Student: The target is the surface-adhesin protein E-like domain-containing protein from Caulobacteraceae.

Target sequence: MVAALVGGDAVAADGPRLRPTQLGAFAMFTDLDSIERTGATAKFRVLQVTETGFTAGGVAYVGGWRWFEVDCTARTARGLGFASVRADGVEGPVTGGGGEVAKIAPGGIEDEAARVVCDDAAPLGAPDIDGVDAAVAAGRRWIPTGETD

Starting minibinder sequence: PRRKEEDEEEAEELIEFVLKYVKMAEDDYRGNPEEALVLFEMIEKEIKFQIRKAPGSNPELKERLSRILEQVKILKEEFRRRERRSRRRRRR

Predicted starting complex, target first:
């Protein structure tokens, strides 16, 4: 199993491959390495990046991960969980699951991500990004700044 | 041109989406107020964005979103109190 050591190149150290899928209040990235497709259904996670300076309870966060399950034929989705990501990269516990199945809302975070996992939609206005830190930096440059102040 | 029925359907779907995430934060994170506060802050930010984005031709949507925003603020304050109490117990 010496071959496992060969996989230590910069790509493996950079973390997941992240596709920009939505820009609005947040910058959203679908984790292409997380996609598990079974027939019409797909499970995956999305990185939700917040603006610089975002805090909750006095603690700084970059955002969080959201896990989804979509039915690509029925165009329905449900949430599977959420985990916060702190500014220092520490992830909170994954909690949630058992969320209700509902139709995918047009223009919502589920809609754009579903197009990537179901229809292989192209990146939104920017190429795929390797690694969470790089995606956070990029997303924070893209997020509208008019909300502060 | 967009039809009234399409706008109303889209508004209902948005409201359902927002309420779904408020319910998730409140129910699934009842025992973890620190994480719940992250979710409530993010939900509040999304609602504020949607209020600004909502078309002037649908003032009911803005009003409904504003009412949900007030609910989120109340829940957020409740969870802040829980988080502060939890922190004090760990120190004692």
């Amino acid at each position: 199993m010496v071959a496992a050591l060969v996989g230590g190149d910069a790509v493996a150290a950079d973390g997941p491959r992240l596709r920009p899928t939505q820009l609005g209040a947040f910058a959203m990235f679908t984790d292409l390495d997380s996609i598990e497709r079974t027939g019409a259904t797909a499970k995956f996670r999305v990185l939700q990046v917040t603006e610089t300076g975002f805090t909750a309870g006095g603690v700084a966060y970059v955002g969080g991960w959201r896990w989804f399950e979509v039915d690509c034929t029925a165009r329905t989705a449900r949430g599977l969980g959420f985990a916060s990501v702190r500014a220092d990269g520490v992830e909170g516990p994954v909690t949630g699951g058992g969320g209700e199945v509902a139709k995918i809302a047009p223009g919502g975070i589920e809609d754009e991500a579903a197009r990537v996992v179901c229809d292989d939609a192209a990146p939104l206005g920017a190429p795929d990004i390797d690694g969470v830190d790089a995606a956070v930096a990029a997303g924070r440059r893209w997020i509208p700044t008019g909300e502060t102040d | 041109p967009r039809r009234k029925e399409e706008d109303e359907e889209e508004a209902e779907e948005l409201i359902e989406f927002v309420l779904k995430y408020v319910k998730m934060a409140e129910d699934d994170y009842r025992g973890n107020p620190e994480e719940a506060l992250v979710l409530f802050e993010m939900i509040e930010k999304e609602i504020k964005f949607q209020i600004r984005k909502a078309p002037g031709s649908n003032p009911e949507l803005k009003e409904r979103l504003s009412r949900i925003l007030e609910q989120v603020k109340i829940l957020k304050e409740e969870f802040r109190r829980r988080e502060r109490r939890s922190r004090r117990r760990r120190r004692r």

Tutor: All the structures and binding effects we discuss are computed, not measured.

Student: The first trial is L39F, in the binder's second helix, where the leucine rests on target F82. What happens?

Tutor: Predicted binding is essentially unchanged. The phenylalanine also rests on F82, so the larger ring seems to add little. We keep the starting design as the parent sequence.

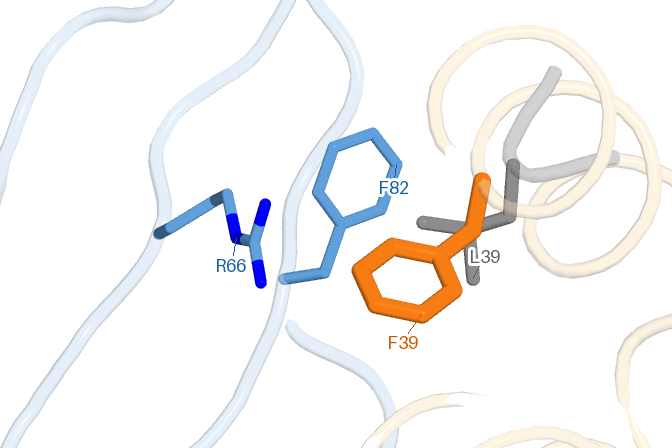
L39F near target R66 and F82, with the old side chain in gray, the new one in orange and target residues in blue. Dashes in these pictures mark polar contacts in a single prediction; the description keeps to bonds found in a majority of the models.

Student: What about E13V in the first helix? The glutamate only grazes A105 and P106 in a target loop.

Tutor: Predicted affinity stays about level, and the change is not kept. Valine packs against both residues, but binder K45 loses some contact elsewhere, which may offset a small gain.

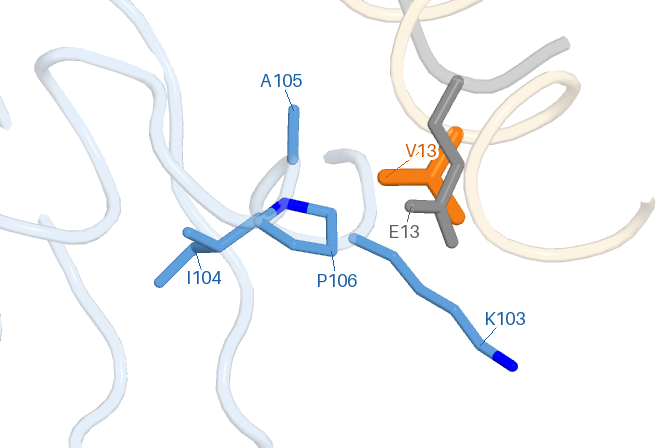
E13V beside target K103, I104, A105 and P106.

Student: M42, in the second helix, sits among target F26, Q48, F54, G63 and F82. How does M42Y fare?

Tutor: It is a much poorer predicted binder, so methionine stays. Tyrosine keeps the aromatic neighbors, trades Q48 for T50 and hydrogen bonds to the backbone of target G63 and G64. Despite those bonds, this pocket probably suits a flexible chain better than a rigid ring with a polar tip.

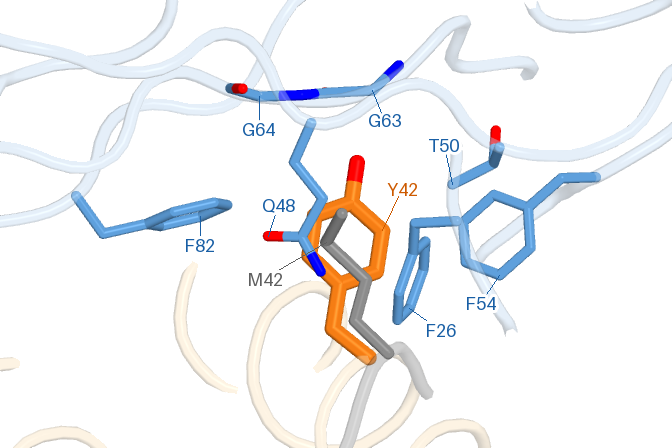
M42Y among target F26, Q48, T50, F54, G63, G64 and F82.

Student: Y29, in the first helix, packs against target F82 and T95 and hydrogen bonds to their backbone. What does Y29F do?

Tutor: It makes little difference to predicted binding. Without the hydroxyl the hydrogen bonds disappear, and the ring lies against target T95 and G96. Those bonds appear dispensable, though the parent sequence retains tyrosine.

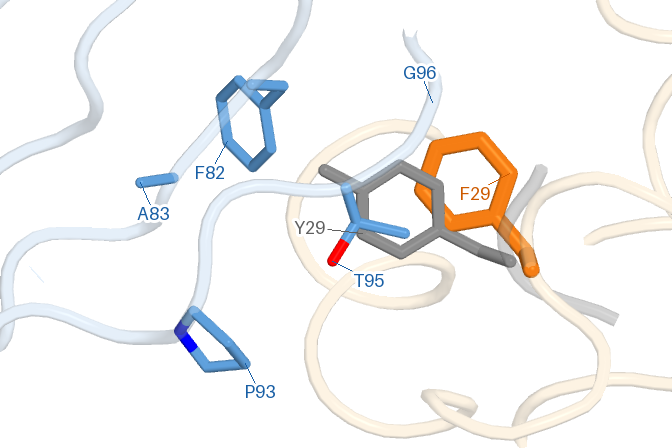
Y29F near target F82, T95 and G96.

Student: And Y29W, replacing that same tyrosine on target F82 and T95 with a larger ring?

Tutor: Predicted affinity again holds roughly steady, and tyrosine stays. Tryptophan finds no lasting contact, but binder D28 hydrogen bonds to target T95 and G96, and binder N32 packs on T95. These neighbors may compensate.

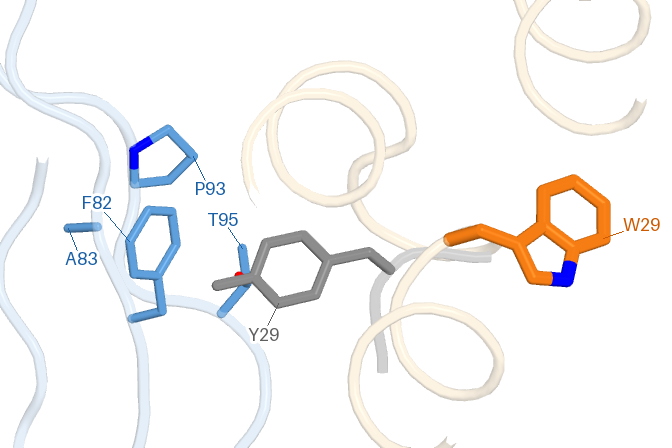
Y29W near target F82, P93 and T95.

Student: F17, in the first helix, lies against E110 on a target helix. What comes of F17Q?

Tutor: That change is expected to enhance affinity, and it enters the parent sequence. Glutamine only brushes target A105 and G108, so new contacts hardly explain the gain. Perhaps a slimmer, polar side chain is easier to accommodate beside a charged glutamate than an aromatic ring is.

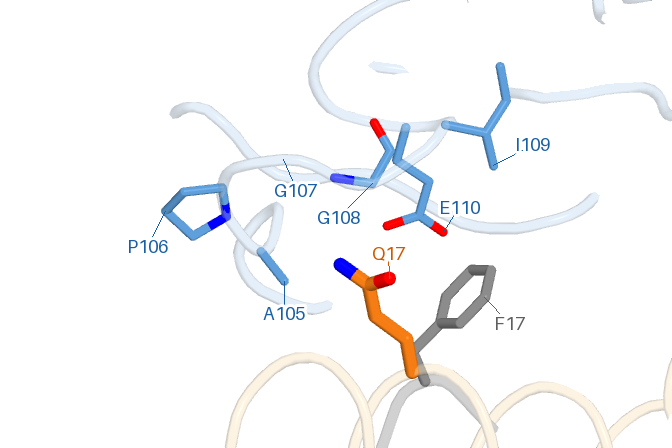
F17Q beside target A105, G108 and E110.

Student: E41, in the second helix, packs on the target loop residues F54 and A56. What does E41L bring?

Tutor: Predicted binding is about the same, so it is not carried forward. Leucine touches the same residues. The glutamate's carbon chain may already supply the packing available there.

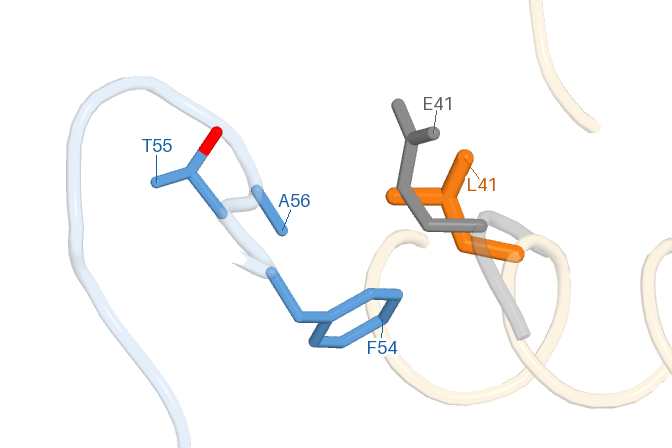
E41L against target F54, T55 and A56.

Student: With Q17 in place, binder E13 rests on target P106. How does E13L compare?

Tutor: Predicted affinity is higher, and L13 joins Q17 in the parent sequence. Leucine packs on target K103 and A105. Along the same helix, Q17 gains contact with target E110, while binder K20 and Y21 hydrogen bond to the backbone of target A77 and G79, respectively. Leucine's reach may help seat the helix better than valine's did, although valine was tried with F17 still present.

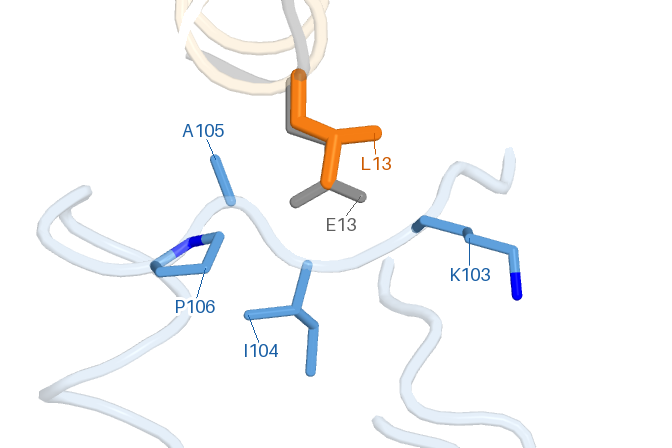
E13L near target K103, A105 and P106, with the old binder superimposed on the new pose.

Student: F49, in the second helix, covers G24 and A25 in a target loop. What about F49Y?

Tutor: There is no real shift in predicted binding, and phenylalanine stays. Tyrosine covers the same residues, and its hydroxyl finds no bonding partner on the target, so the ring probably does the work in both.

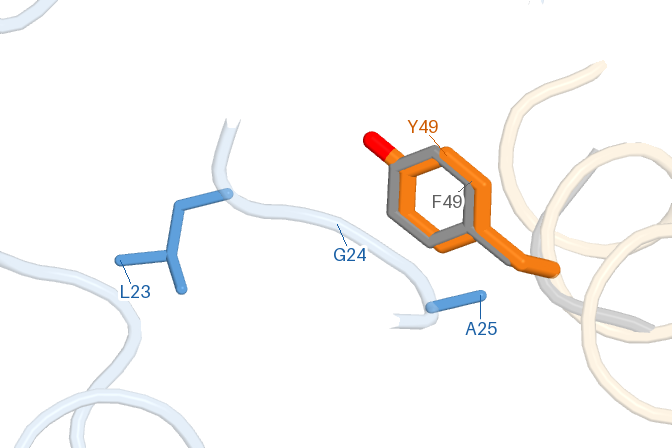
F49Y beside target L23, G24 and A25.

Student: E46, on that helix too, packs against target F26 and I109. What happens with E46D?

Tutor: Predicted affinity barely moves, so the change is set aside. Aspartate still touches I109, hydrogen bonds to target Q48 and forms a salt bridge with target R66. However, it leaves F26, and binder V38 and E41 lose target A56. The polar gains may simply balance the lost packing.

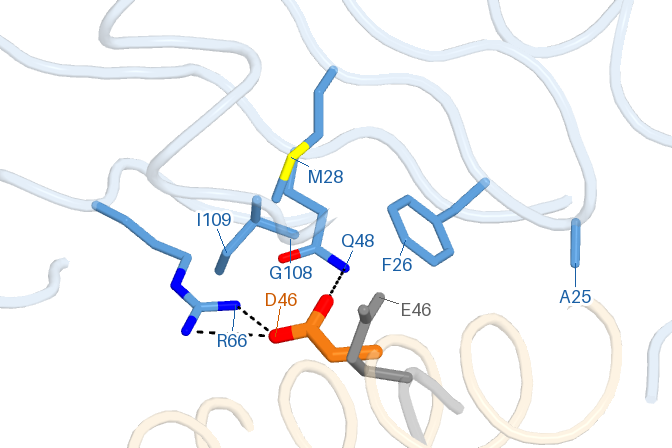
E46D among target F26, Q48, R66 and I109.

Student: E10, early in the first helix, touches target P106. What does reversing its charge with E10R do?

Tutor: It is expected to reduce affinity, so glutamate remains. Arginine still touches P106, but binder Q17 loses target E110, and binder Y21 loses target G79. The helix seems to sit less well, though the local contact does not show why.

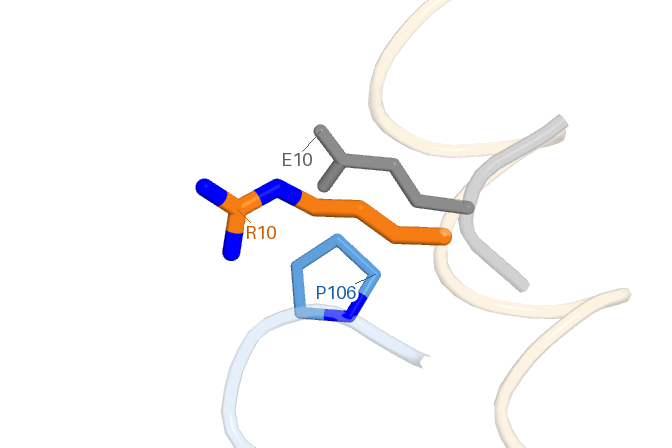
E10R next to target P106.

Student: Binder L39 still rests on target F82. How does L39F fare in the current parent sequence?

Tutor: This time predicted binding is reduced, and leucine stays. The ring touches target R66 as well as F82, but binder Y21 loses its bond to target G79, M24 leaves target G81, and Q50 loses its bond to target G107. Bulk that the starting design tolerated may disturb the way this version sits.

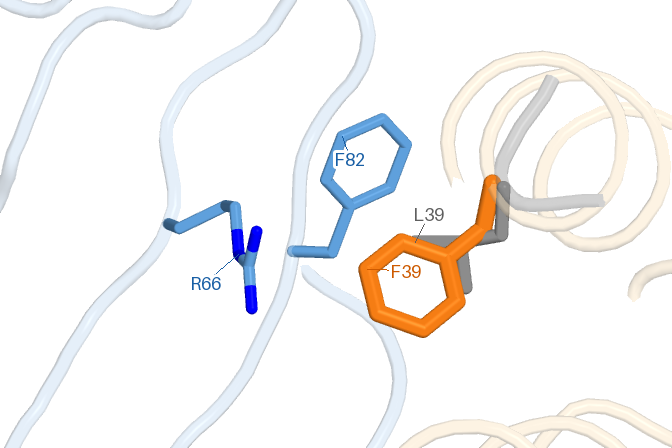
L39F beside target R66 and F82.

Student: Y21, in the first helix, packs on target F68, G79, I109 and E110, and hydrogen bonds to E110 and the G79 backbone. What is the effect of Y21L?

Tutor: The variant is a poorer predicted binder and is dropped. Leucine touches only target R66, and binder K20, M24 and Q50 also lose contacts. Tyrosine probably suits this site because its ring bridges the target's strands and helix while it also makes hydrogen bonds that a leucine side chain cannot.

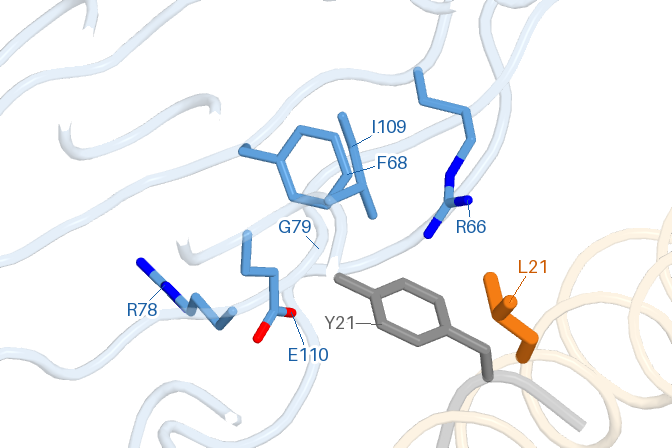
Y21L among target R66, F68, G79, I109 and E110.

Student: V38, in the second helix, nestles among target A56, Y61, F82 and S84. What about V38G?

Tutor: Predicted affinity is far lower, so valine is retained. No reliable binding pose emerges, which leaves the new contacts unknown. Glycine likely empties a largely hydrophobic pocket, and its flexibility may also weaken the helix.

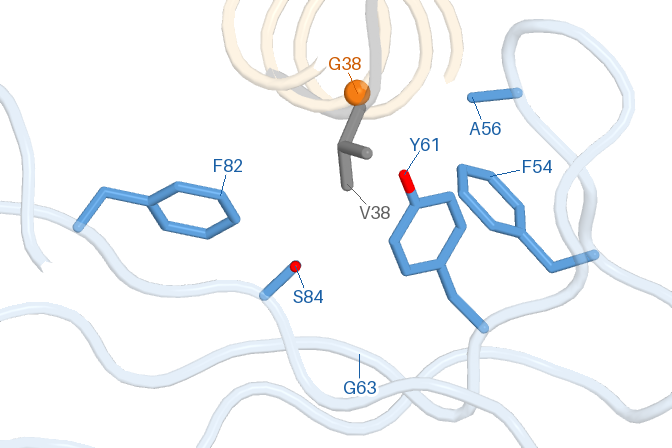
V38G with target A56, Y61, F82 and S84.

Student: Binder Q17 now packs on target A105, G108 and E110. What does Q17G do?

Tutor: Predicted binding is reduced, and we keep glutamine. Glycine makes no stable contact, and binder K20 and Y21 lose their bonds to the target backbone. So the benefit of F17Q probably goes beyond removing bulk: a moderate side chain seems useful for both packing and helix stability.

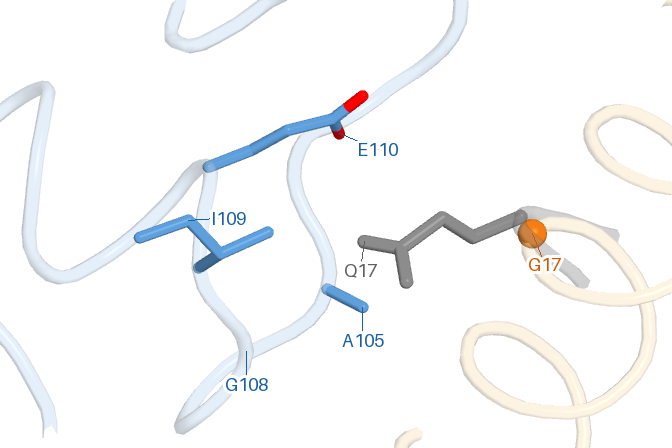
Q17G beside target A105, G108, I109 and E110.

Student: Back at binder L39, on target F82, what happens with the polar change L39N?

Tutor: Predicted binding is practically unchanged, and the change is not adopted. Asparagine keeps the F82 contact and hydrogen bonds to target R66, while binder Y29 loses its bonds to the target backbone. This position apparently need not be hydrophobic.

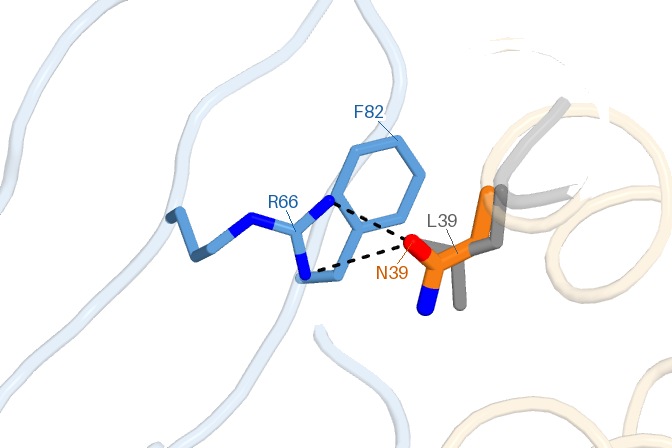
L39N beside target R66 and F82.

Student: Which design is best overall?

Tutor: The parent sequence carrying F17Q and E13L, a far better predicted binder than the start, with a confidently modelled interface.

Final sequence: PRRKEEDEEEAELLIEQVLKYVKMAEDDYRGNPEEALVLFEMIEKEIKFQIRKAPGSNPELKERLSRILEQVKILKEEFRRRERRSRRRRRR

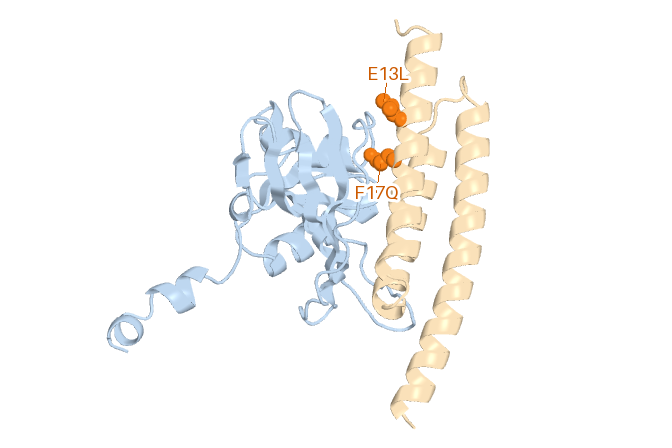
The whole final complex, with the target in pale blue, the binder in pale orange and the changed side chains, L13 and Q17, as orange spheres.

Student: So what does this target want from a binder?

Tutor: On the binder's second helix, the predictions favor a compact hydrophobic side chain at 38, against target Y61 and F82, and a flexible one at 42, among target F26, F54 and F82. On the first helix, they favor tyrosine at 21 for packing and hydrogen bonding at target G79 and E110, glutamine at 17 beside E110, and leucine at 13 against target K103 and A105.

Binder positions 29, 41, 46 and 49 tolerate the changes tried without a predicted gain, even where a new salt bridge forms. The predictions argue against glycine at 38 or 17, tyrosine at 42, leucine at 21, arginine at 10 and, once L13 and Q17 are in place, phenylalanine at 39.